# A nanobody against the helical face of a DUF2019 protein

A phenylalanine marks the binding site on the DUF2019 domain-containing protein of Paenibacillus curdlanolyticus. It projects from a helix at the point where the CDR2 and CDR3 loops of the starting nanobody meet. All structures and binding effects described here come from computation, and none has been measured.

Target sequence: MNVKTAISKFIEASIKHREGIDQGDSRTANASYKKLYNSYVWLKENNHVSELVILLDHENEGVRCWAARYTLILNKEKAEKVLEELRSSLSHNVSFSAEMTLKEWEDGNLKF

Starting nanobody: DVQLVESGGGSVQAGGSLRLSCAASGKTSSIKDVGWFRQAPGKEREGVAAGRVSSGLFYYADSVKGRFTVSLDNAENTVYLQMNSLKPEDTALYYCAALLDSNYVTLSPDDFDYWGQGTQVTVSS

This is the structural model for those sequences.
Amino acid sequence: MNVKTAISKFIEASIKHREGIDQGDSRTANASYKKLYNSYVWLKENNHVSELVILLDHENEGVRCWAARYTLILNKEKAEKVLEELRSSLSHNVSFSAEMTLKEWEDGNLKF
Amino acid sequence: DVQLVESGGGSVQAGGSLRLSCAASGKTSSIKDVGWFRQAPGKEREGVAAGRVSSGLFYYADSVKGRFTVSLDNAENTVYLQMNSLKPEDTALYYCAALLDSNYVTLSPDDFDYWGQGTQVTVSS
Repeated sequence: MNVKTAISKFIEASIKHREGIDQGDSRTANASYKKLYNSYVWLKENNHVSELVILLDHENEGVRCWAARYTLILNKEKAEKVLEELRSSLSHNVSFSAEMTLKEWEDGNLKF
Repeated sequence: DVQLVESGGGSVQAGGSLRLSCAASGKTSSIKDVGWFRQAPGKEREGVAAGRVSSGLFYYADSVKGRFTVSLDNAENTVYLQMNSLKPEDTALYYCAALLDSNYVTLSPDDFDYWGQGTQVTVSS
């Protein structure tokens, strides 16, 4: 795997995870989470987590939400701002996920 | 293991209120997410609300949003479901459920591992 492929997989999986949750499709949601997490782990182990920062401006809210979660430790101010904006999303899945991520981050309970 | 026991069900007229309780025992410190689910006769079990114990934040199904509220009493290992403005459509067997390992909050019954026996709620018109 290389950086370009890992980012592409992270984007695709983030979109599909959101769709799975919206549709009540546990199988799709669980499979998609596994793929996006594996892409993040590869980026982390190869010192490329910073490559997710560009996704903070992605058009898809699900992608922005996951990218913000994994970049909080690297770029706290931008990632927090993105999560705060996502709390106002018309997508209940996204707005709840953003609120939960901020709460866990503030409480010191967020795992990367 | 985790054991869950629901209580507080009953019969009420439309517009009324009920408060359900779910007492957890066993490895309760290992519970990451909890949820309330319901099953009406002839229908599949559906999610009502679910959330993360550590955060106290709960995600609600659209059909109950604004009418139902979940609260936690960590000292008593108890989860509550306050149901207001009840409708005949809320008639169902209500279950609480727990999940020990969770990566995101979900309303899908398929993801929850531990279940109570259920408590009946009947709302007459």

Numbering runs sequentially along each chain, without an antibody scheme. The phenylalanine is the target's F96. Each step edits the current lead, the best binder so far, and is compared with it.

## The CDR3 tip and the CDR2 edge

Step 1 makes the CDR3 edit Y104W. The tyrosine rests against target H17, I21, A29 and Y33 and hydrogen-bonds to target N30. In the prediction, Y104W seems to enhance affinity, and it becomes the current lead. Tryptophan keeps those neighbours and trades the bonds to N30 for packing, while binder N103 gains a hydrogen bond to Y33. A broader ring probably serves this patch better than a hydroxyl does.

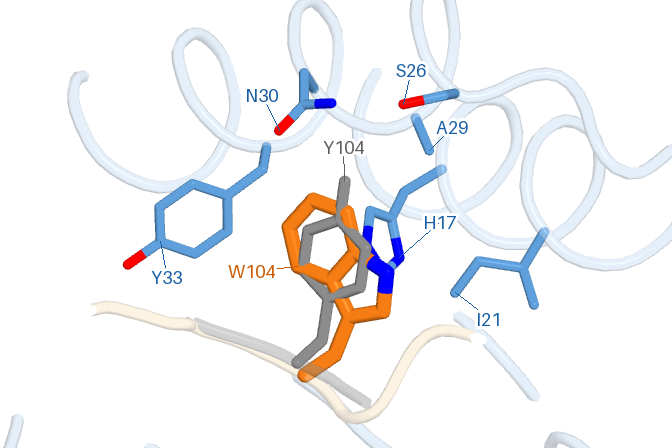
Y104W among target H17, I21, A29, N30 and Y33, with the old side chain gray, the new one orange and the target's residues blue. The close-ups each come from a single predicted structure, whose polar contacts are dashed; the text goes by what most predictions agree on, which may be fewer bonds.

Step 2, N103G, removes the adjacent side chain, which packs and hydrogen-bonds against target Y33. The variant is expected to lose much of its affinity and is discarded. No reliable binding arrangement emerges. In this lead, the loop may depend on the asparagine's hold on Y33 or tolerate glycine's flexibility poorly.

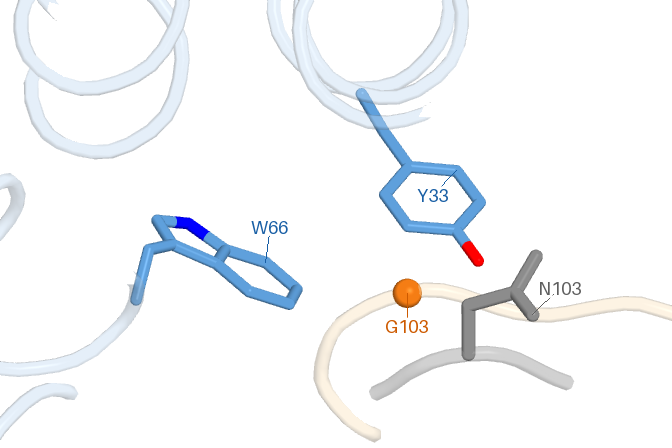
N103G beside target Y33 and W66.

Step 3 again removes that asparagine with N103G and adds Y59T in CDR2, where tyrosine lies against target H92, N93 and F96. In this binder, the pair reduces predicted binding and is dropped. The nanobody shifts, with T59 hydrogen-bonding to H92 and touching F96, while G103 only grazes the target. Binder R52 loses its salt bridge to target E104. The loss is smaller than with N103G alone, so threonine may partly compensate.

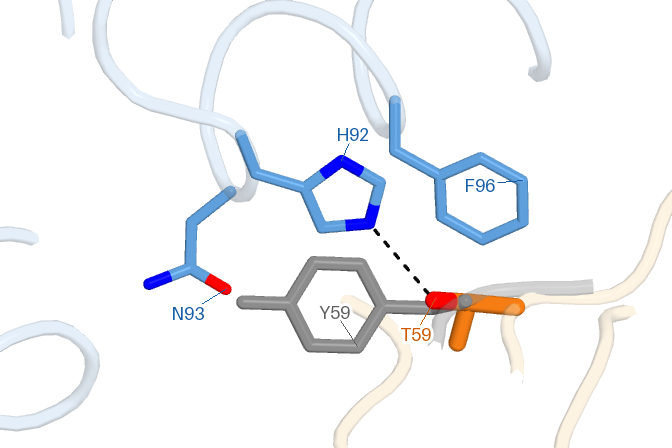
Y59T near target H92, N93 and F96.

## The CDR3 flanks and the surface around F96

Step 4 introduces L99R early in CDR3, where leucine makes no lasting contact with the target. The predicted outcome is a large loss of affinity, so leucine stays. The complex cannot be modelled with confidence, and contacts offer no explanation. An effect on the loop's own shape is possible.

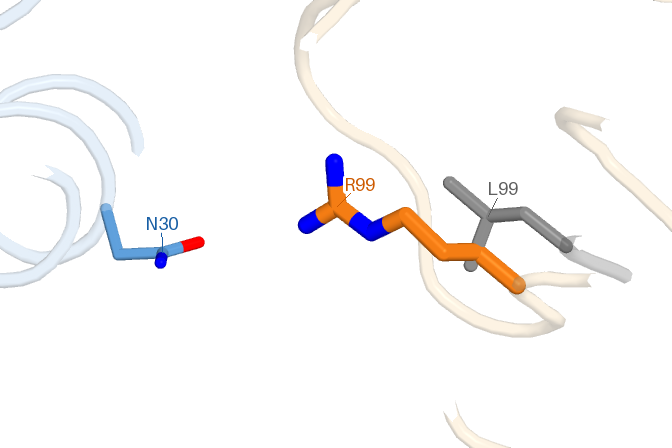
L99R near target N30.

Step 5 combines L57M and D101L. In CDR2, L57 covers target F96, E99, M100 and K103, whereas D101 in CDR3 has no regular partner. Versus the current lead, the pair is predicted to bind far worse and is rejected. No dependable structure results, and the two edits cannot be judged separately.

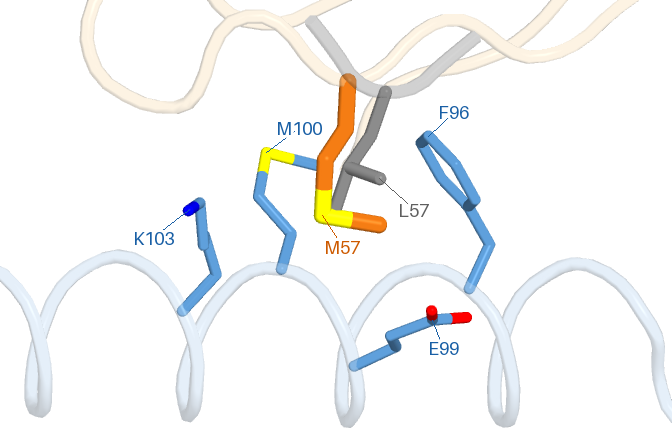
L57M beside target F96, E99, M100 and K103.

Step 6 pairs D101L, again at that unengaged position, with D111N, replacing a CDR3 aspartate that hydrogen-bonds to target S26 and N30. These edits seem to diminish predicted affinity sharply, and neither is kept. The binder moves, N111 merely packs against S26, and binder N103 loses its bond to Y33. L101 still finds no partner. Its presence here and in step 5 makes it suspect, although neither step isolates it.

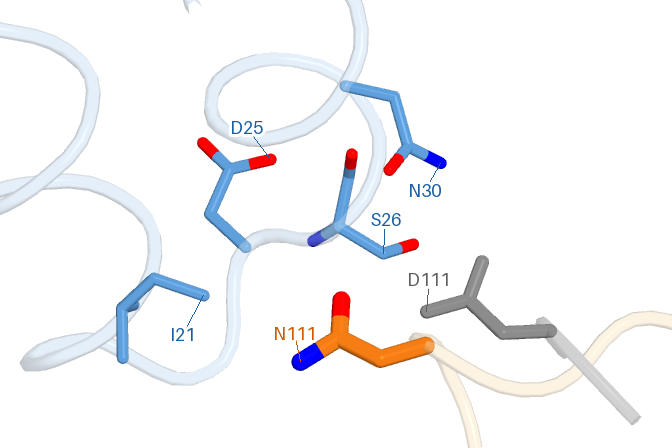
D111N near target I21, D25, S26 and N30.

Step 7, S102D, puts a charge on a CDR3 position with no stable target contact. The variant is expected to lose affinity, leaving the lead unchanged. D102 forms a salt bridge with target R69 and a backbone hydrogen bond to Y33, but the binder is displaced. It gives up the N103 bond to Y33 and the W104 contact with A29, and its R52 approaches the similarly charged R69. The new bridge apparently fails to pay for the rearrangement.

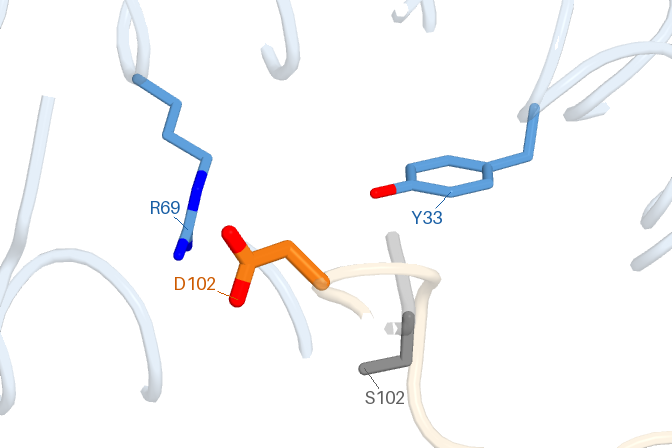
S102D with target Y33 and R69, the old binder laid onto the new pose.

Step 8 makes L57Y, at the leucine lying across target F96, E99, M100 and K103. In this binder, L57Y greatly reduces predicted binding, and leucine is retained. With no trustworthy complex to inspect, the cause is uncertain, but a rigid ring may fit this surface less readily than an aliphatic chain.

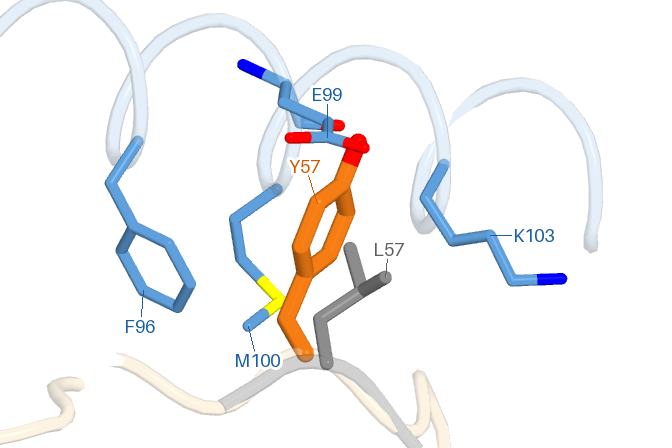
L57Y by target F96, E99, M100 and K103, the variant laid onto the earlier design's pose.

Step 9 applies N103P and W104Y. The asparagine bonds to target Y33, and the tryptophan contacts target H17, I21, A29, N30 and Y33. The prediction is a steep loss of affinity, and the pair is set aside. In a shifted complex, proline touches Y33 without a hydrogen bond, and tyrosine bonds to N30 again. The smaller ring probably costs something, as step 1 suggests, and proline may also constrain the loop.

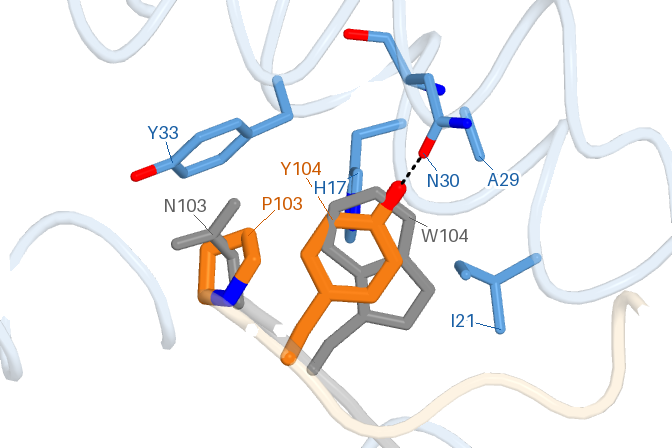
W104Y and N103P among target H17, I21, A29, N30 and Y33.

## CDR2 and CDR3 across the site

Step 10 combines L57M, L99R, N103G and D111N. Beforehand, L57 covers the target's F96 patch, L99 is unengaged, N103 holds target Y33, and D111 bonds to target S26 and N30. Versus the current lead, the combination is predicted to bind better, and all four edits are carried forward.

M57 keeps leucine's partners, N111 packs on S26 and bonds to N30, and R99 and G103 make only glancing contact. Binder R52 loses its salt bridge to target E104, while binder S54 gains hydrogen bonds to target E104 and N109. Every one of these edits has appeared in a losing variant, so their value seems to depend on context, and none can be credited alone.

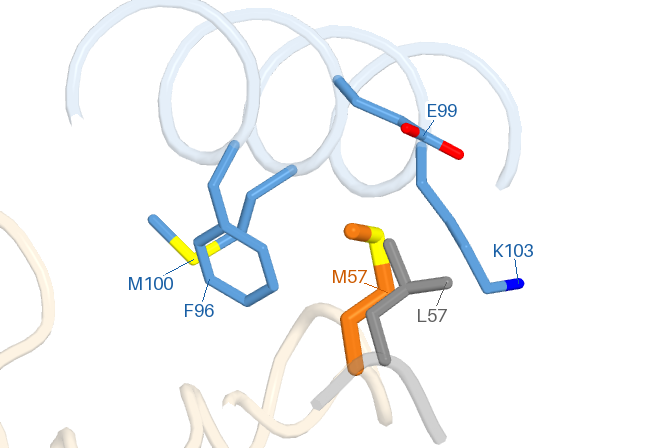
L57M against target F96, E99, M100 and K103.

Step 11, F58L, alters a CDR2 residue that only brushes target F96. The edit seems to diminish modelled affinity greatly and is not adopted. Leucine grazes target K103 as the binder shifts. Despite some new contacts, binder S54 loses both hydrogen bonds and R52 leaves target M100. The phenylalanine may therefore matter as a support for CDR2.

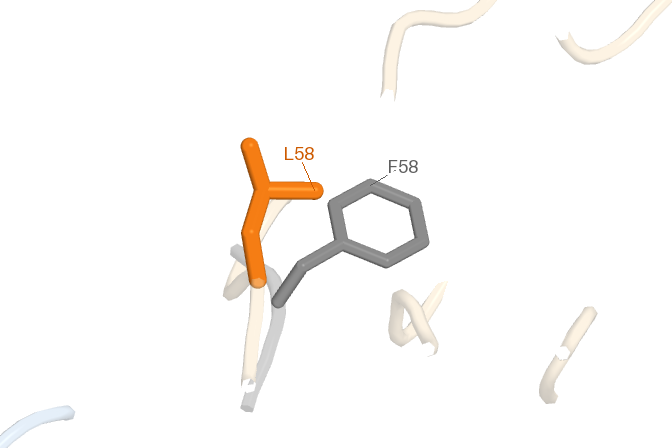
F58L, with the old binder laid onto the new pose and no target residue close enough to draw.

Step 12 brings together Y59T and S102D. Y59 now touches target H92 and F96, and S102 rests on target Y33. The variant is expected to gain affinity and becomes the current lead. T59 hydrogen-bonds to H92 while keeping F96, and D102 stays on Y33 without the R69 bridge of step 7. The new hydrogen bond is a plausible contributor, but the gain belongs to the pair.

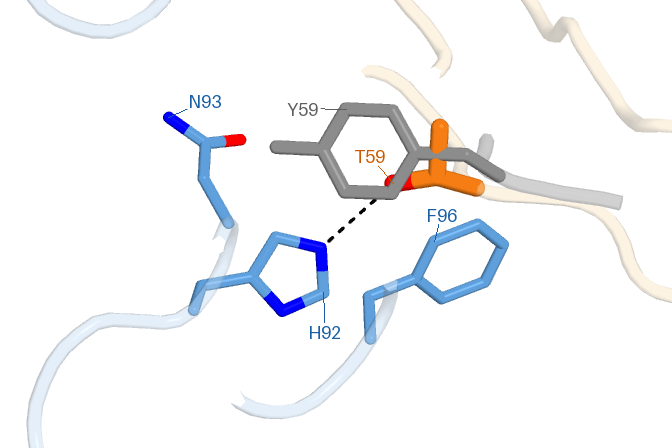
Y59T beside target H92, N93 and F96.

Step 13 makes S55G and D101E. In CDR2, S55 lightly touches target M100, K103 and E104, while D101 now packs against target Y33. In this binder, the pair strongly reduces predicted binding and is discarded. G55 remains marginal, and the longer E101 leaves Y33 to graze target K34. Binder W104 loses a backbone hydrogen bond to target H17, and V105 loses M100. Either edit could be unsettling the loops.

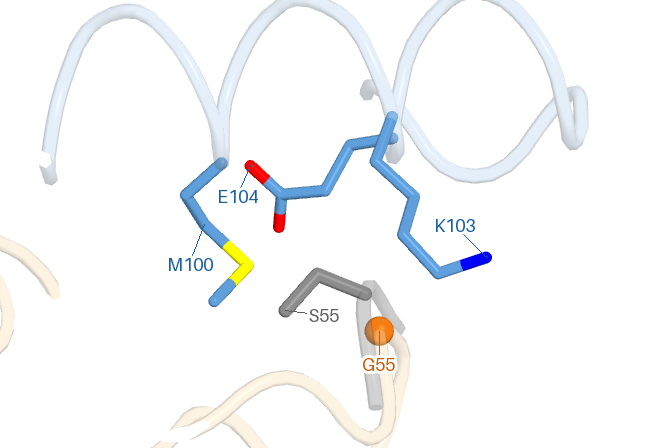
S55G near target M100, K103 and E104.

Step 14 applies M57L, T59Y, D101E and D102Y. M57 covers the target's F96 patch, T59 bonds to target H92, and both aspartates lie against target Y33. The computed outcome is a large loss of affinity, so the lead stands. L57 keeps the same partners, Y59 lacks the H92 bond, E101 loosens from Y33, and Y102 touches Y33 and target K111. Binder R52 regains its salt bridge to target E104, evidently without offsetting the rest. No single cause can be assigned.

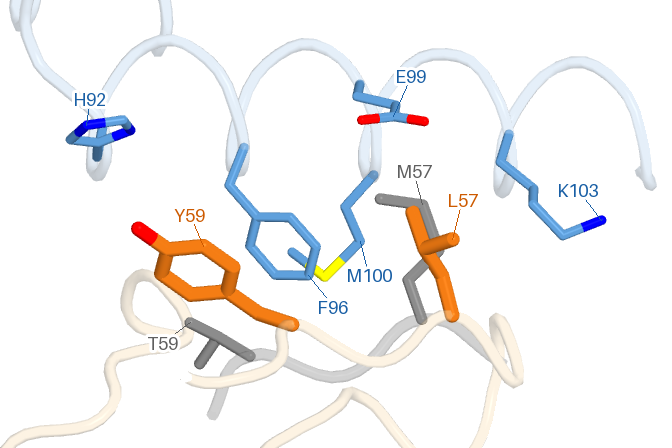
M57L and T59Y along target H92, F96, E99, M100 and K103.

## The groove by W66 and its rim

Step 15 tests W104Y alone. In the current lead, the tryptophan lies among target H17, R18, I21, G62, C65, W66, N93, V94 and S97, and its backbone hydrogen-bonds to H17. Versus that lead, W104Y is predicted to bind far worse, and tryptophan stays. Tyrosine touches only I21 and A29. The large, mostly nonpolar indole seems to fill a groove between helices that tyrosine fails to occupy.

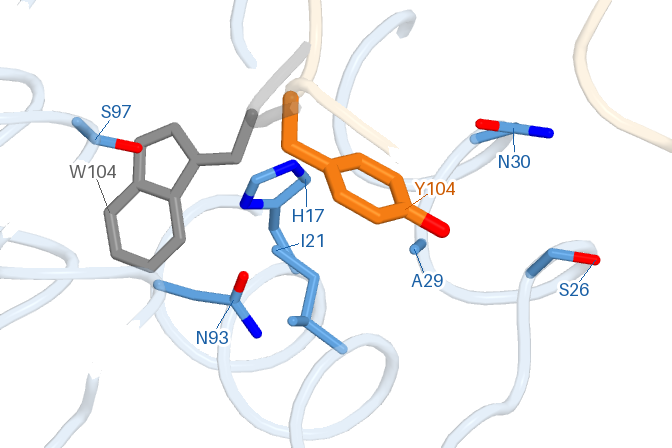
W104Y with target H17, I21, S26, A29, N30, N93 and S97.

Step 16, S108A, removes a hydroxyl from a CDR3 residue that skims target S26. The edit seems to leave predicted affinity about intact, and the lead keeps its serine. Alanine skims S26 in the same way, suggesting that the hydroxyl adds little. Binder S54 stops packing on target E104 at no evident cost.

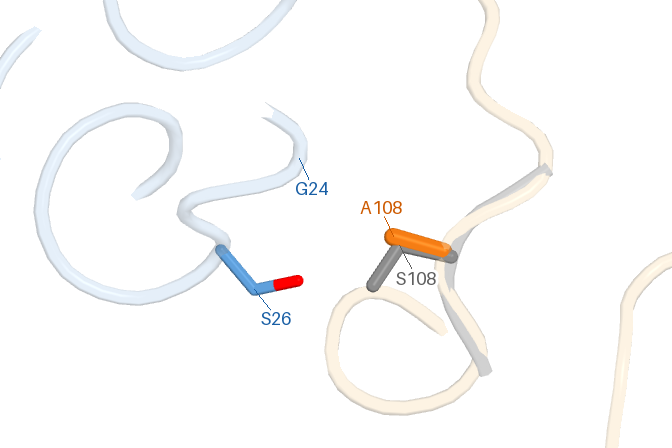
S108A near target G24 and S26.

Step 17 combines M57L, G103P, W104Y and S108D. M57 lies on the target's F96 patch, G103 grazes target H17, Y33 and W66, W104 fills the groove, and S108 skims target S26. The variant is expected to lose much of its affinity and is rejected. L57 preserves its partners, P103 meets Y33, and D108 hydrogen-bonds to S26, but Y104 misses the groove around W66. Step 15 suggests that this could suffice, though the other edits may contribute.

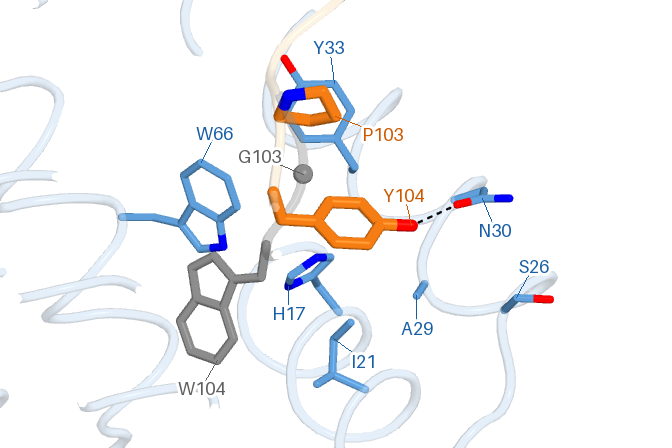
W104Y and G103P among target H17, I21, S26, A29, N30, Y33 and W66.

Step 18, D102I, replaces an aspartate resting on target Y33 with a branched hydrophobic residue. In this binder, D102I reduces predicted binding and is not kept. Isoleucine also packs on Y33, and binder R52 recovers its bridge to target E104, so contacts explain little. Aspartate may better suit the loop's shape or the nearby positive charges of target R69 and K111.

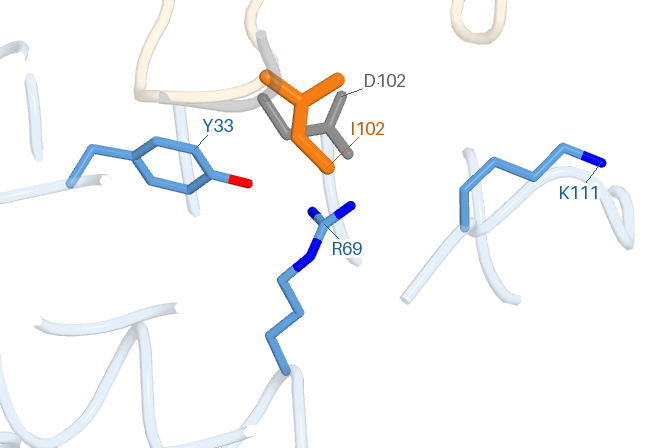
D102I near target Y33, R69 and K111.

## What the target asks of a binder

The best design is the lead from step 12, carrying L57M, Y59T, L99R, S102D, N103G, Y104W and D111N. Its interface is modelled with confidence, and it is predicted to bind far better than the starting nanobody.

Final sequence: DVQLVESGGGSVQAGGSLRLSCAASGKTSSIKDVGWFRQAPGKEREGVAAGRVSSGMFTYADSVKGRFTVSLDNAENTVYLQMNSLKPEDTALYYCAARLDDGWVTLSPDNFDYWGQGTQVTVSS

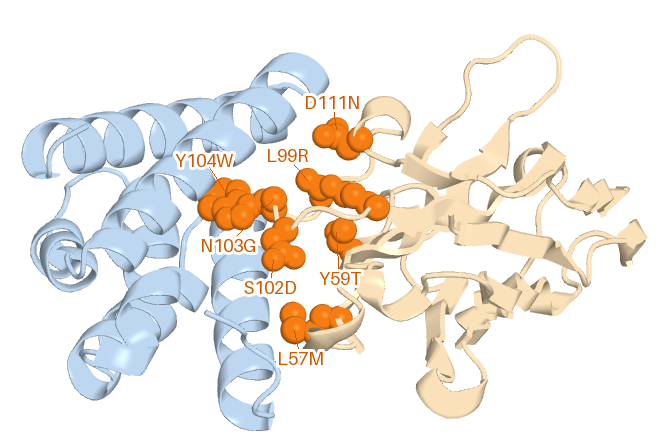
The whole final complex, with the target pale blue, the binder pale orange and side chains that differ from the start as orange spheres.

The predictions most clearly favor tryptophan at binder position 104, filling the target's groove by H17, I21 and W66. On the target's F96 and M100 surface, they favor an aliphatic chain at binder position 57, with binder V105 alongside and F58 preserved as a probable support.

Short polar side chains suit the edges. Binder S54 bonds to target E104 and N109, T59 to H92, and N111 to N30, while binder D101 and D102 rest on target Y33. Binder T59, D102 and N111, like M57, R99 and G103, are favored only in the combinations that brought them in. Binder position 108 accepts serine or alanine.

The predictions argue against tyrosine at binder positions 57 and 104, leucine at 58 and isoleucine at 102. Replacing binder D101 or placing proline at 103 also looks unfavorable, though only combined edits support this. They give little reason to pursue a salt bridge to target R69 or E104 at the expense of how the two loops sit.